# Nanobody design against a hydrogenase maturation protease

The target is a hydrogenase maturation protease from Alphaproteobacteria.

Target sequence: MVLPPVADLMPLDVVVIGCGNPNRSDDGVGPHLIAQMRENGVPEHTRIFDGGTDGMSVMYSARGATHLIIVDARVPEGSPGTIYEVPGEVLEAPPNNSLNLHDFRWDHALYAGRRIYGDAFPKTTSVLLIEAATLELGLGLSDEVSRAARTVECRIRDLIDTWSEA

Starting nanobody (both chains are numbered sequentially): QVQLQESGGGSVQPGGSLTLSCAASGYTYNIRGMGWFRQAPGKENEGVAAISINTGGTTYADSVKGRFTISRDNAKDTVYLRMNSLKPEDTAIYYCASQRLDEYTGKLEEYWGQGTQVTVSS

A model of the two together, with the target as the first chain:
């Protein structure tokens, strides 16, 4: 007798992780977003975590979830506050040997998490990157990045609503 | 190892109500969720309802939405399935199932109870 997988019946469990270093100006946008979401009210079916710069924290927090959303900063490229949703093909690829610190955090965390946790790692992953204006030592977000964090929160809530209705 | 014990099954007339319970015991650390499946005579096993330990969120099969409610005792590893407005097509063996995360292997392990009979007939 073939039993249906318990996983097929399990309810939505979304983990949102904000990555980054709040002591490096706009690199603090991930942790800022998490604090912002906590203040505005955490959506149903959702757990949120400040992941800092520690990829092990990301992997540990994502264990057992059905969906994973990672928010992180992207290095300045002339359009501060621009929001990038990483294509699924890039999310599935092994990480390259990039010297970009931000790419290193999320792409290596995903790769390691899938290998370590296998079936327990979320099957659906979204990565949202916000282009920084500055990564200099300092506290606080630029205006462009602060506005982008509000937009990304709306996008996250929209994603969760979509998955809840599916 | 997790052991699941169902109770609360029985016979009821159409329109009646029953509440099933499922107690988890043994090594219950990292249970991610618990739920109910059912198997009617001559049919495949189907999911009925589940609840997430992590979020408290729930899922229901379309055939039972609005009639069945799954809930959890926050202080214990016990879940309940309150079944209202029962129909003859709800007649089945109901199985409790759980999913536990094994930290050593990274695998999700499934555990099943022995089943409890629910019969809805005139």
């Amino acid at each position: 007798m073939v039993l249906p997988p318990v996983a097929d019946l399990m309810p939505l469990d979304v983990v949102v992780i904000g990555c980054g270093n709040p002591n490096r100006s706009d690199d603090g946008v991930g942790p800022h977003l998490i604090a912002q979401m906590r203040e505005n009210g955490v959506p149903e079916h959702t757990r949120i975590f400040d992941g800092g710069t520690d990829g092990m924290s990301v992997m540990y927090s994502a264990r057992g979830a059905t969906h994973l959303i990672i928010v992180d900063a992207r290095v300045p490229e002339g359009s501060p506050g621009t929001i990038y949703e990483v294509p699924g093909e890039v999310l599935e690829a092994p990480p390259n040997n990039s010297l970009n610190l931000h790419d290193f955090r999320w792409d290596h965390a995903l790769y390691a998490g899938r290998r370590i946790y296998g079936d327990a790692f979320p099957k659906t992953t979204s990565v949202l990157l916000i282009e920084a204006a500055t990564l200099e030592l300092g506290l606080g977000l630029s205006d462009e990045v602060s506005r982008a964090a509000r937009t990304v929160e709306c996008r996250i809530r929209d994603l969760i609503d979509t998955w809840s209705e599916a | 190892q997790v052991q699941l014990q169902e109770s609360g099954g029985g016979s009821v007339q159409p329109g009646g109500s029953l509440t099933l319970s499922c107690a988890a015991s043994g090594y219950t650390y990292n249970i991610r969720g618990m739920g109910w499946f059912r198997q009617a005579p001559g049919k495949e096993n189907e999911g009925v309802a589940a609840i997430s330990i992590n979020t408290g969120g729930t899922t229901y099969a379309d055939s039972v939405k609005g009639r069945f409610t799954i809930s959890r005792d926050n202080a214990k590893d016990t879940v309940y399935l309150r079944m209202n407005s029962l129909k003859p097509e709800d007649t089945a063996i109901y199985y409790c199932a759980s999913q536990r995360l094994d930290e050593y292997t990274g695998k999700l392990e499934e555990y099943w109870g022995q089943g409890t009979q629910v019969t809805v007939s005139s």

All structures and binding outcomes here are computed predictions, not measurements.

## CDR1 and CDR3 near the target's Arg63 and Gly64

The first design mutates the nanobody's arginine 32 to asparagine, in CDR1, and is predicted to boost binding. Arg32 lies against the target's Gly64 and hydrogen bonds to its backbone, whereas Asn32 only grazes Gly64 and Met10. These contacts don't explain the gain, though removing a positive charge near the target's Arg63 may help. This becomes the parent sequence.

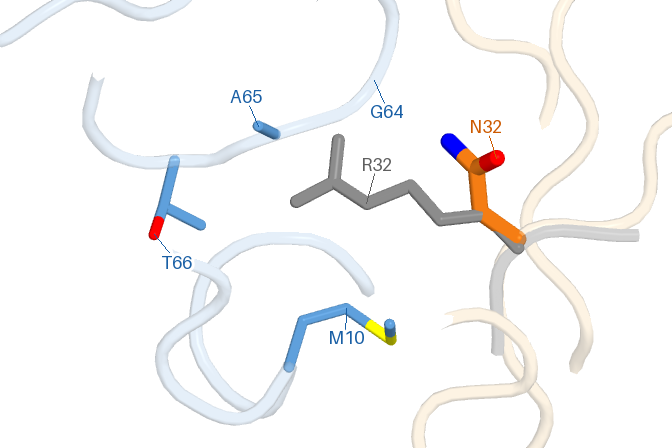
Arginine 32 to asparagine near Met10 and Gly64, with the old side chain gray, the new one orange and target residues blue. Dashes in these pictures mark polar contacts in a single prediction; the text follows the consensus of the predictions, so the two can differ.

Next, aspartate 102 to threonine and glutamate 103 to aspartate, both in CDR3, are together predicted to boost binding. Thr102 brushes the target's Arg63 where Asp102 had no stable contact, and position 103 stays at that arginine's fringe. The nanobody's Asn32 and Leu101 now settle against Gly64, suggesting better-seated loops. Both mutations join the parent sequence.

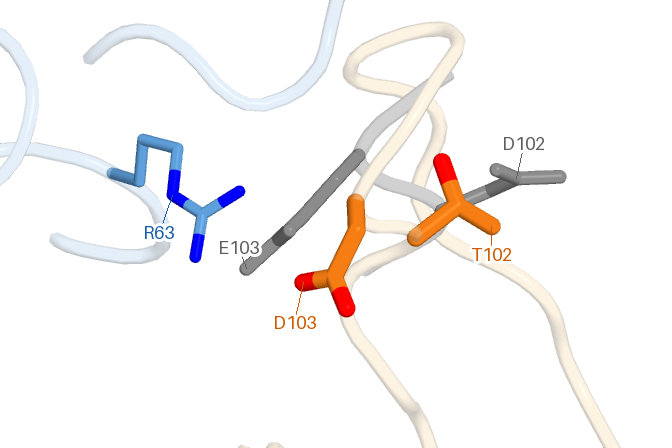
Aspartate 102 to threonine and glutamate 103 to aspartate beside the target's Arg63.

## CDR2 and CDR3 along the target's N-terminal stretch and nearby surface

Pairing asparagine 54 to isoleucine (CDR2) with glycine 106 to glutamate (CDR3) is predicted to diminish binding. Ile54 still rests on the target's Arg47 but cannot keep Asn54's hydrogen bond to Asp13. The formerly peripheral position 106 reaches the target's Tyr117 and Asp119, and the nanobody's Asp103 bonds to Tyr60 and Arg63. These gains apparently don't offset losing the Asp13 bond and Asn32's hold on Gly64.

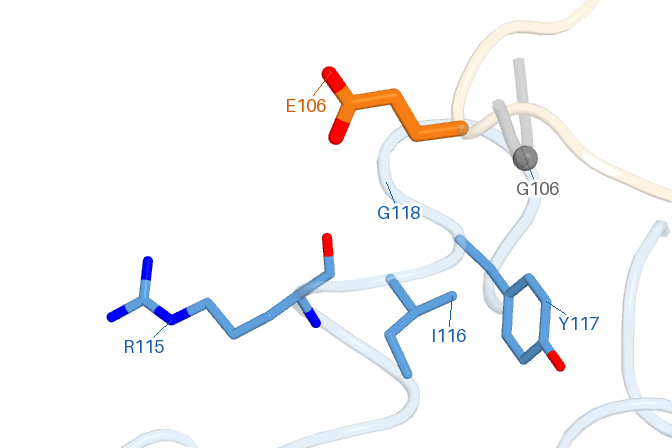
Glycine 106 to glutamate near the target's Ile116 and Tyr117.

With glycine 57 to tyrosine (CDR2) and alanine 97 to glycine (CDR3), binding is predicted to diminish sharply. Tyr57 covers the target's Pro11 and His45, which glycine hardly reaches, while position 97 remains marginal to Val6. Despite new contacts elsewhere, the nanobody's Asn54 loses its bond to Asp13 and Thr55 leaves His45, so the ring may be displacing its neighbours.

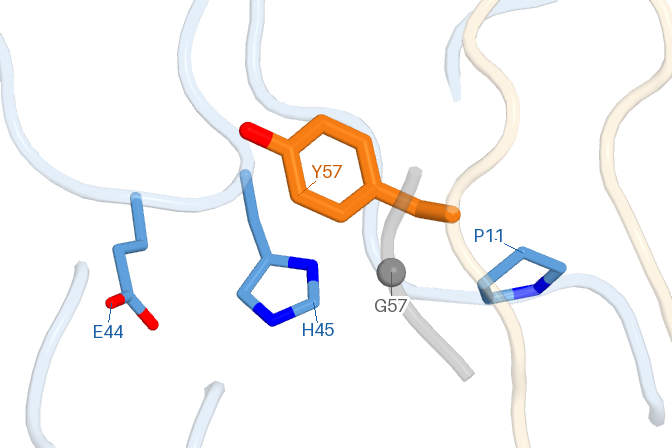
Glycine 57 to tyrosine beside the target's Pro11 and His45.

Glycine 57 to alanine, combined with glutamine 99 to histidine in CDR3, is predicted to diminish binding greatly. Both positions go from glancing contact to packing, Ala57 on the target's Pro11 and His45, and His99 on Val6 and Ala7. The contacts offer no explanation for the drop.

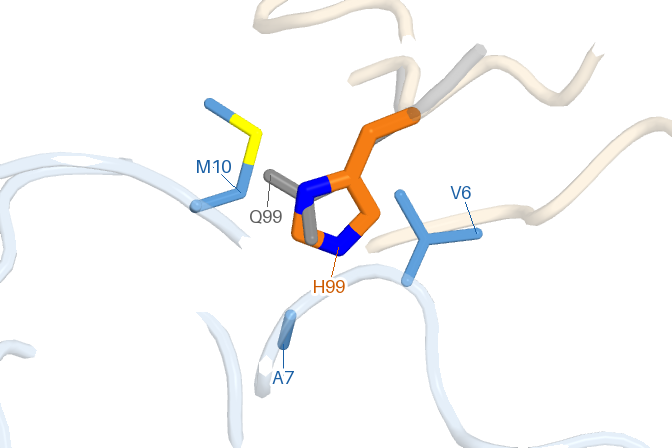
Glutamine 99 to histidine near the target's Val6, Ala7 and Met10.

A design carrying threonine 58 to methionine (CDR2) and glutamate 110 to methionine (CDR3) is predicted to diminish binding severely. Position 58 scarcely meets the target's Pro11 either way. Met110 still touches Val6 but loses glutamate's packing on Pro5 and its hydrogen bond to the Val6 backbone, a likely cost since an exposed backbone needs a polar partner. The nanobody's Asn32 also leaves Gly64.

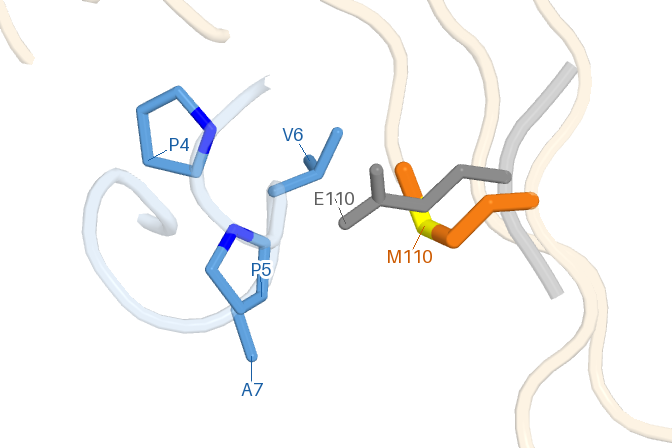
Glutamate 110 to methionine beside the target's Pro5 and Val6.

Glycine 33 to methionine (CDR1) plus leucine 101 to glutamine (CDR3) is predicted to diminish binding by a wide margin. Met33 reaches the target's hydrophobic Val6, Met10 and Pro11, where glycine only skims Met10. However, Gln101 keeps only Arg63 of leucine's two partners, and both it and Asn32 lose Gly64. The nanobody's Thr59 also loses its bond to Leu9. Either mutation could be responsible.

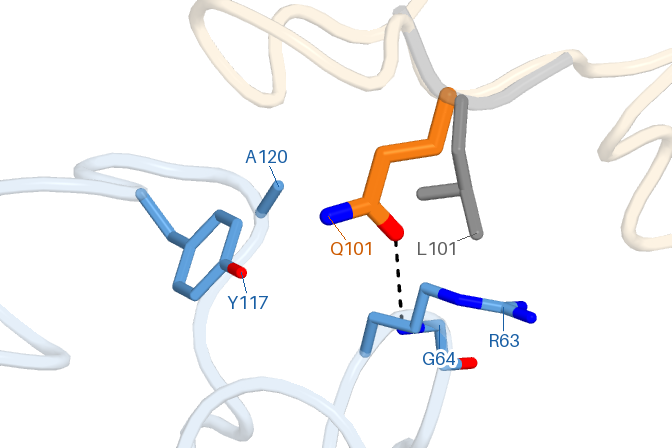
Leucine 101 to glutamine near the target's Arg63 and Gly64.

On its own, threonine 59 to leucine in CDR2 is predicted to diminish binding heavily. Threonine hydrogen bonds to the backbone of the target's Leu9 and packs on Pro11. Leucine packs on both but has no hydroxyl, probably leaving that backbone group partly buried without a partner.

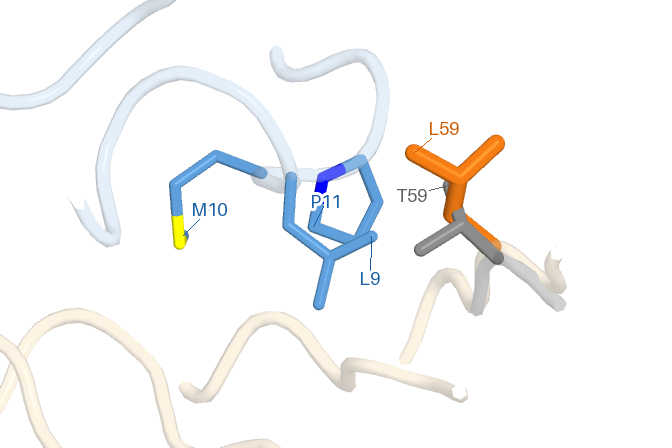
Threonine 59 to leucine beside the target's Leu9 and Pro11.

Binding is predicted to diminish steeply with glycine 33 to proline and asparagine 54 to threonine. Pro33 fills the space by the target's Val6, Met10 and Pro11, but adjacent Asn32 comes off Gly64, perhaps because proline constrains the loop. Thr54 loses both Asp13 and Arg47, so the damage could come from either site.

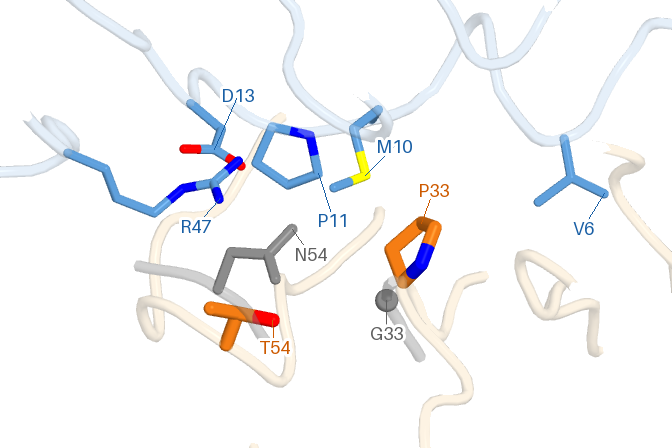
Glycine 33 to proline and asparagine 54 to threonine, with the target's Val6, Met10, Pro11, Asp13 and Arg47.

Two CDR2 mutations, serine 52 to threonine and threonine 59 to serine, are predicted to diminish binding. Both positions stay on the target's Pro11, and Ser59 preserves the Leu9 backbone bond. The nanobody's Asp103 gains a salt bridge to Arg63 while Thr55 slips off Asp13. The decline is milder than with Leu59, consistent with a useful hydroxyl.

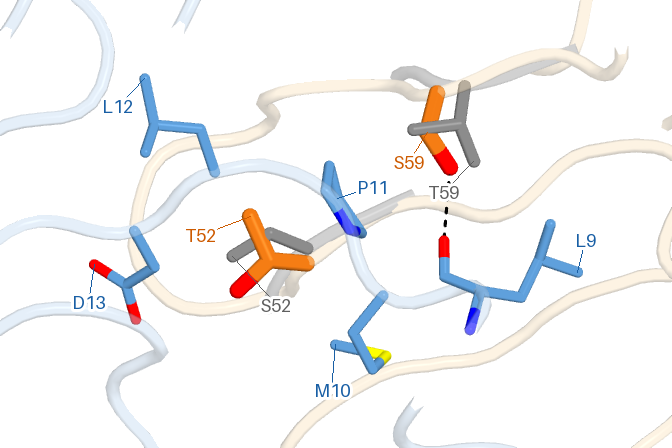
Serine 52 to threonine and threonine 59 to serine along the target's Leu9 to Asp13.

Glutamine 99 to phenylalanine with glutamate 110 to leucine is predicted to diminish binding drastically. No reliable complex emerges, so the new contacts are unknown. Leucine cannot reproduce Glu110's side-chain bond to the target's Val6 backbone, and a ring may crowd the spot where Gln99 skirts Val6, Ala7 and Met10.

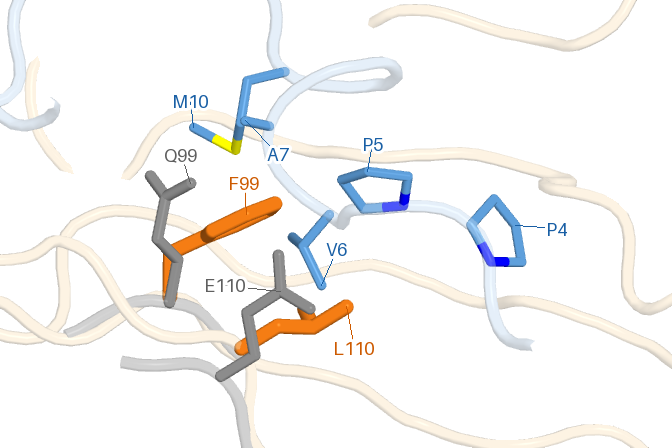
Glutamine 99 to phenylalanine and glutamate 110 to leucine, overlaid on the parent pose near the target's Pro5, Val6 and Met10.

The single CDR2 mutation threonine 55 to aspartate is predicted to diminish binding profoundly. Thr55 lies against the target's Asp13 and His45, and the mutant has no dependable pose. Repulsion between the two aspartates is a plausible cause.

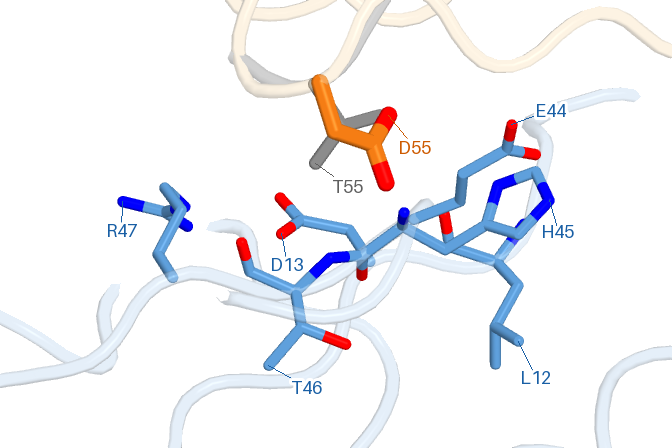
Threonine 55 to aspartate, overlaid on the parent pose near the target's Asp13 and His45.

## CDR3 near the target's Arg63 and Tyr117

In CDR3, serine 98 to alanine and leucine 101 to lysine are predicted to diminish binding strongly. Ala98 gives up only a faint contact with the target's Val6. Lys101 loses leucine's packing on Gly64 and brings a positive charge close to Arg63, making it the likelier culprit.

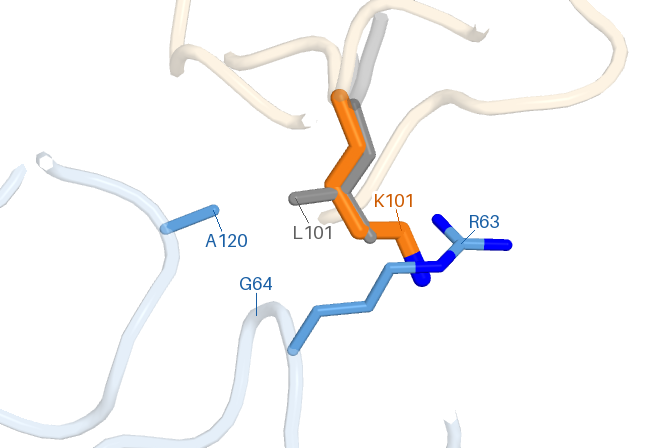
Leucine 101 to lysine beside the target's Arg63 and Gly64.

Combining isoleucine 51 to phenylalanine (CDR2) with glycine 106 to tryptophan is predicted to diminish binding. Position 51 stays on the margin of the target's Met10 and Pro11. Trp106 spreads over Tyr60, Arg63 and Tyr117, far more contact than glycine makes, but the nanobody's Asn32 stops packing on Gly64. Both designs that enlarge position 106 disturb that contact, hinting at a shifted fit.

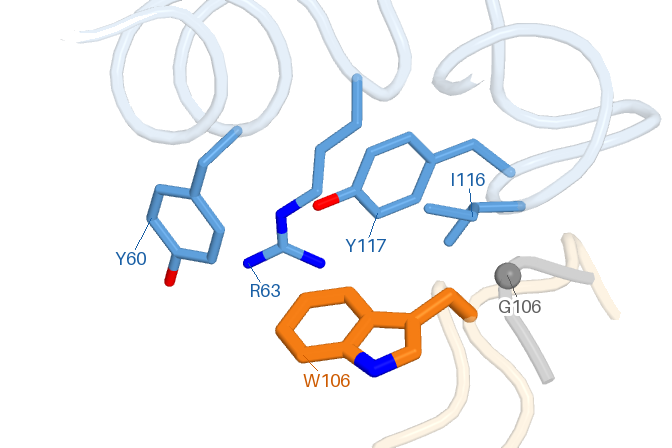
Glycine 106 to tryptophan among the target's Tyr60, Arg63 and Tyr117.

## CDR1 and CDR2 around the target's Pro11

For isoleucine 51 to leucine with threonine 59 to isoleucine, binding is predicted to diminish markedly. Leu51 remains peripheral, just reaching the target's Pro11. Ile59 packs on Leu9 and Pro11 without threonine's bond to the backbone, echoing Leu59, and the nanobody's Asn32 loses its packing on Gly64.

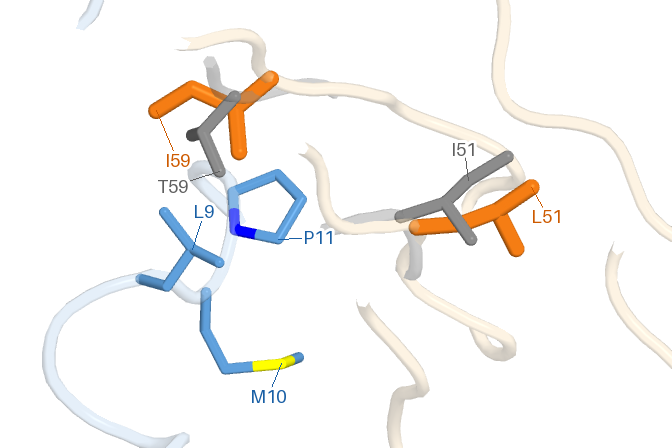
Isoleucine 51 to leucine and threonine 59 to isoleucine near the target's Leu9, Met10 and Pro11.

Glycine 33 to valine together with glycine 57 to serine is predicted to boost binding. Where the glycines contribute little, Val33 packs on the target's Val6, Met10 and Pro11, and Ser57 hydrogen bonds to His45 and the Leu12 backbone. The nanobody's Thr55 also bonds to that backbone, perhaps offsetting the loss of Thr59's bond to Leu9. Unlike Met33 and Pro33, valine leaves Asn32 on Gly64, and serine supplies bonds that Ala57 and Tyr57 don't make. Neither mutation can take sole credit, and both enter the parent sequence.

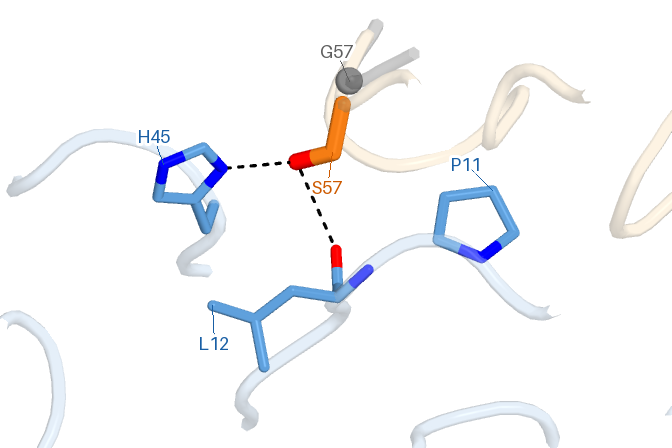
Glycine 57 to serine beside the target's Pro11, Leu12 and His45.

In CDR2, alanine 50 to leucine and threonine 55 to phenylalanine are predicted to diminish binding dramatically. The complex cannot be modelled with confidence. Ala50 already sits against the target's Leu9 and Pro11, and Thr55 fits among Asp13, His45 and Thr46 while bonding to Leu12, so larger side chains probably lack room.

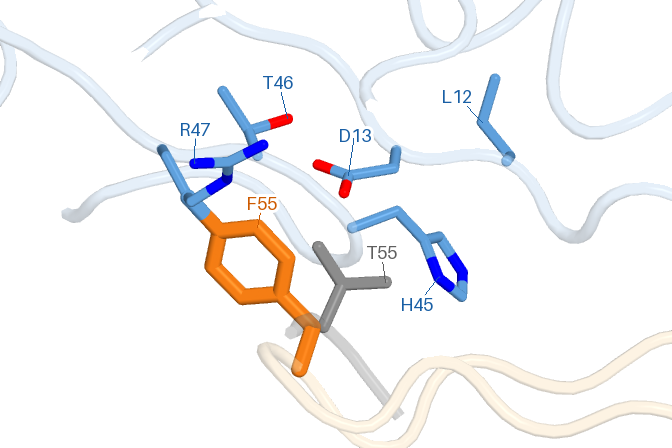
Threonine 55 to phenylalanine near the target's Leu12, Asp13, His45 and Thr46.

## The whole interface

The best design carries Asn32, Val33, Ser57, Thr102 and Asp103. It has a confidently modelled interface and is predicted to bind far better than the starting nanobody.

Final sequence: QVQLQESGGGSVQPGGSLTLSCAASGYTYNINVMGWFRQAPGKENEGVAAISINTGSTTYADSVKGRFTISRDNAKDTVYLRMNSLKPEDTAIYYCASQRLTDYTGKLEEYWGQGTQVTVSS

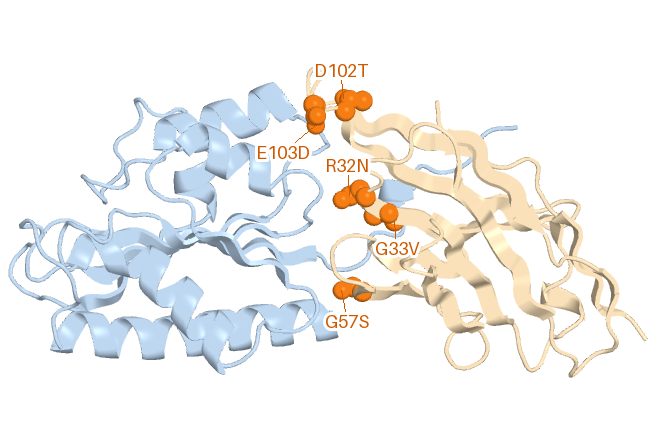
The final complex, with the target pale blue, the nanobody pale orange and mutated side chains as orange spheres.

The predictions favor a binder that follows the target's N-terminal stretch, covering its hydrophobic side chains while hydrogen bonding to its backbone. Compact Val33, Ala50 and Ser52 surround the target's Pro11, and framework residues Phe37, Asn45 and Trp112 hold the segment from Val2 to Val6, though they are never varied here.

Polar side chains are favored where the target offers hydrogen bonds: Glu110 at Val6, Asn54 at Asp13, and small, neutral Thr55 and Ser57 at Leu12 and His45. Position 59 prefers threonine to purely hydrophobic residues, even though its Leu9 bond is absent in the final model. By the target's Arg63 and Gly64, the favored set is Asn32, nonpolar Leu101, Thr102 and Asp103.

The predictions argue against positive charge beside the target's Arg63, negative charge beside its Asp13, and trading hydrogen bonds for hydrophobic bulk. Larger residues at binder positions 50, 55 and 106, and rings at 57 and 99, also look unfavorable, though that evidence comes from paired mutations.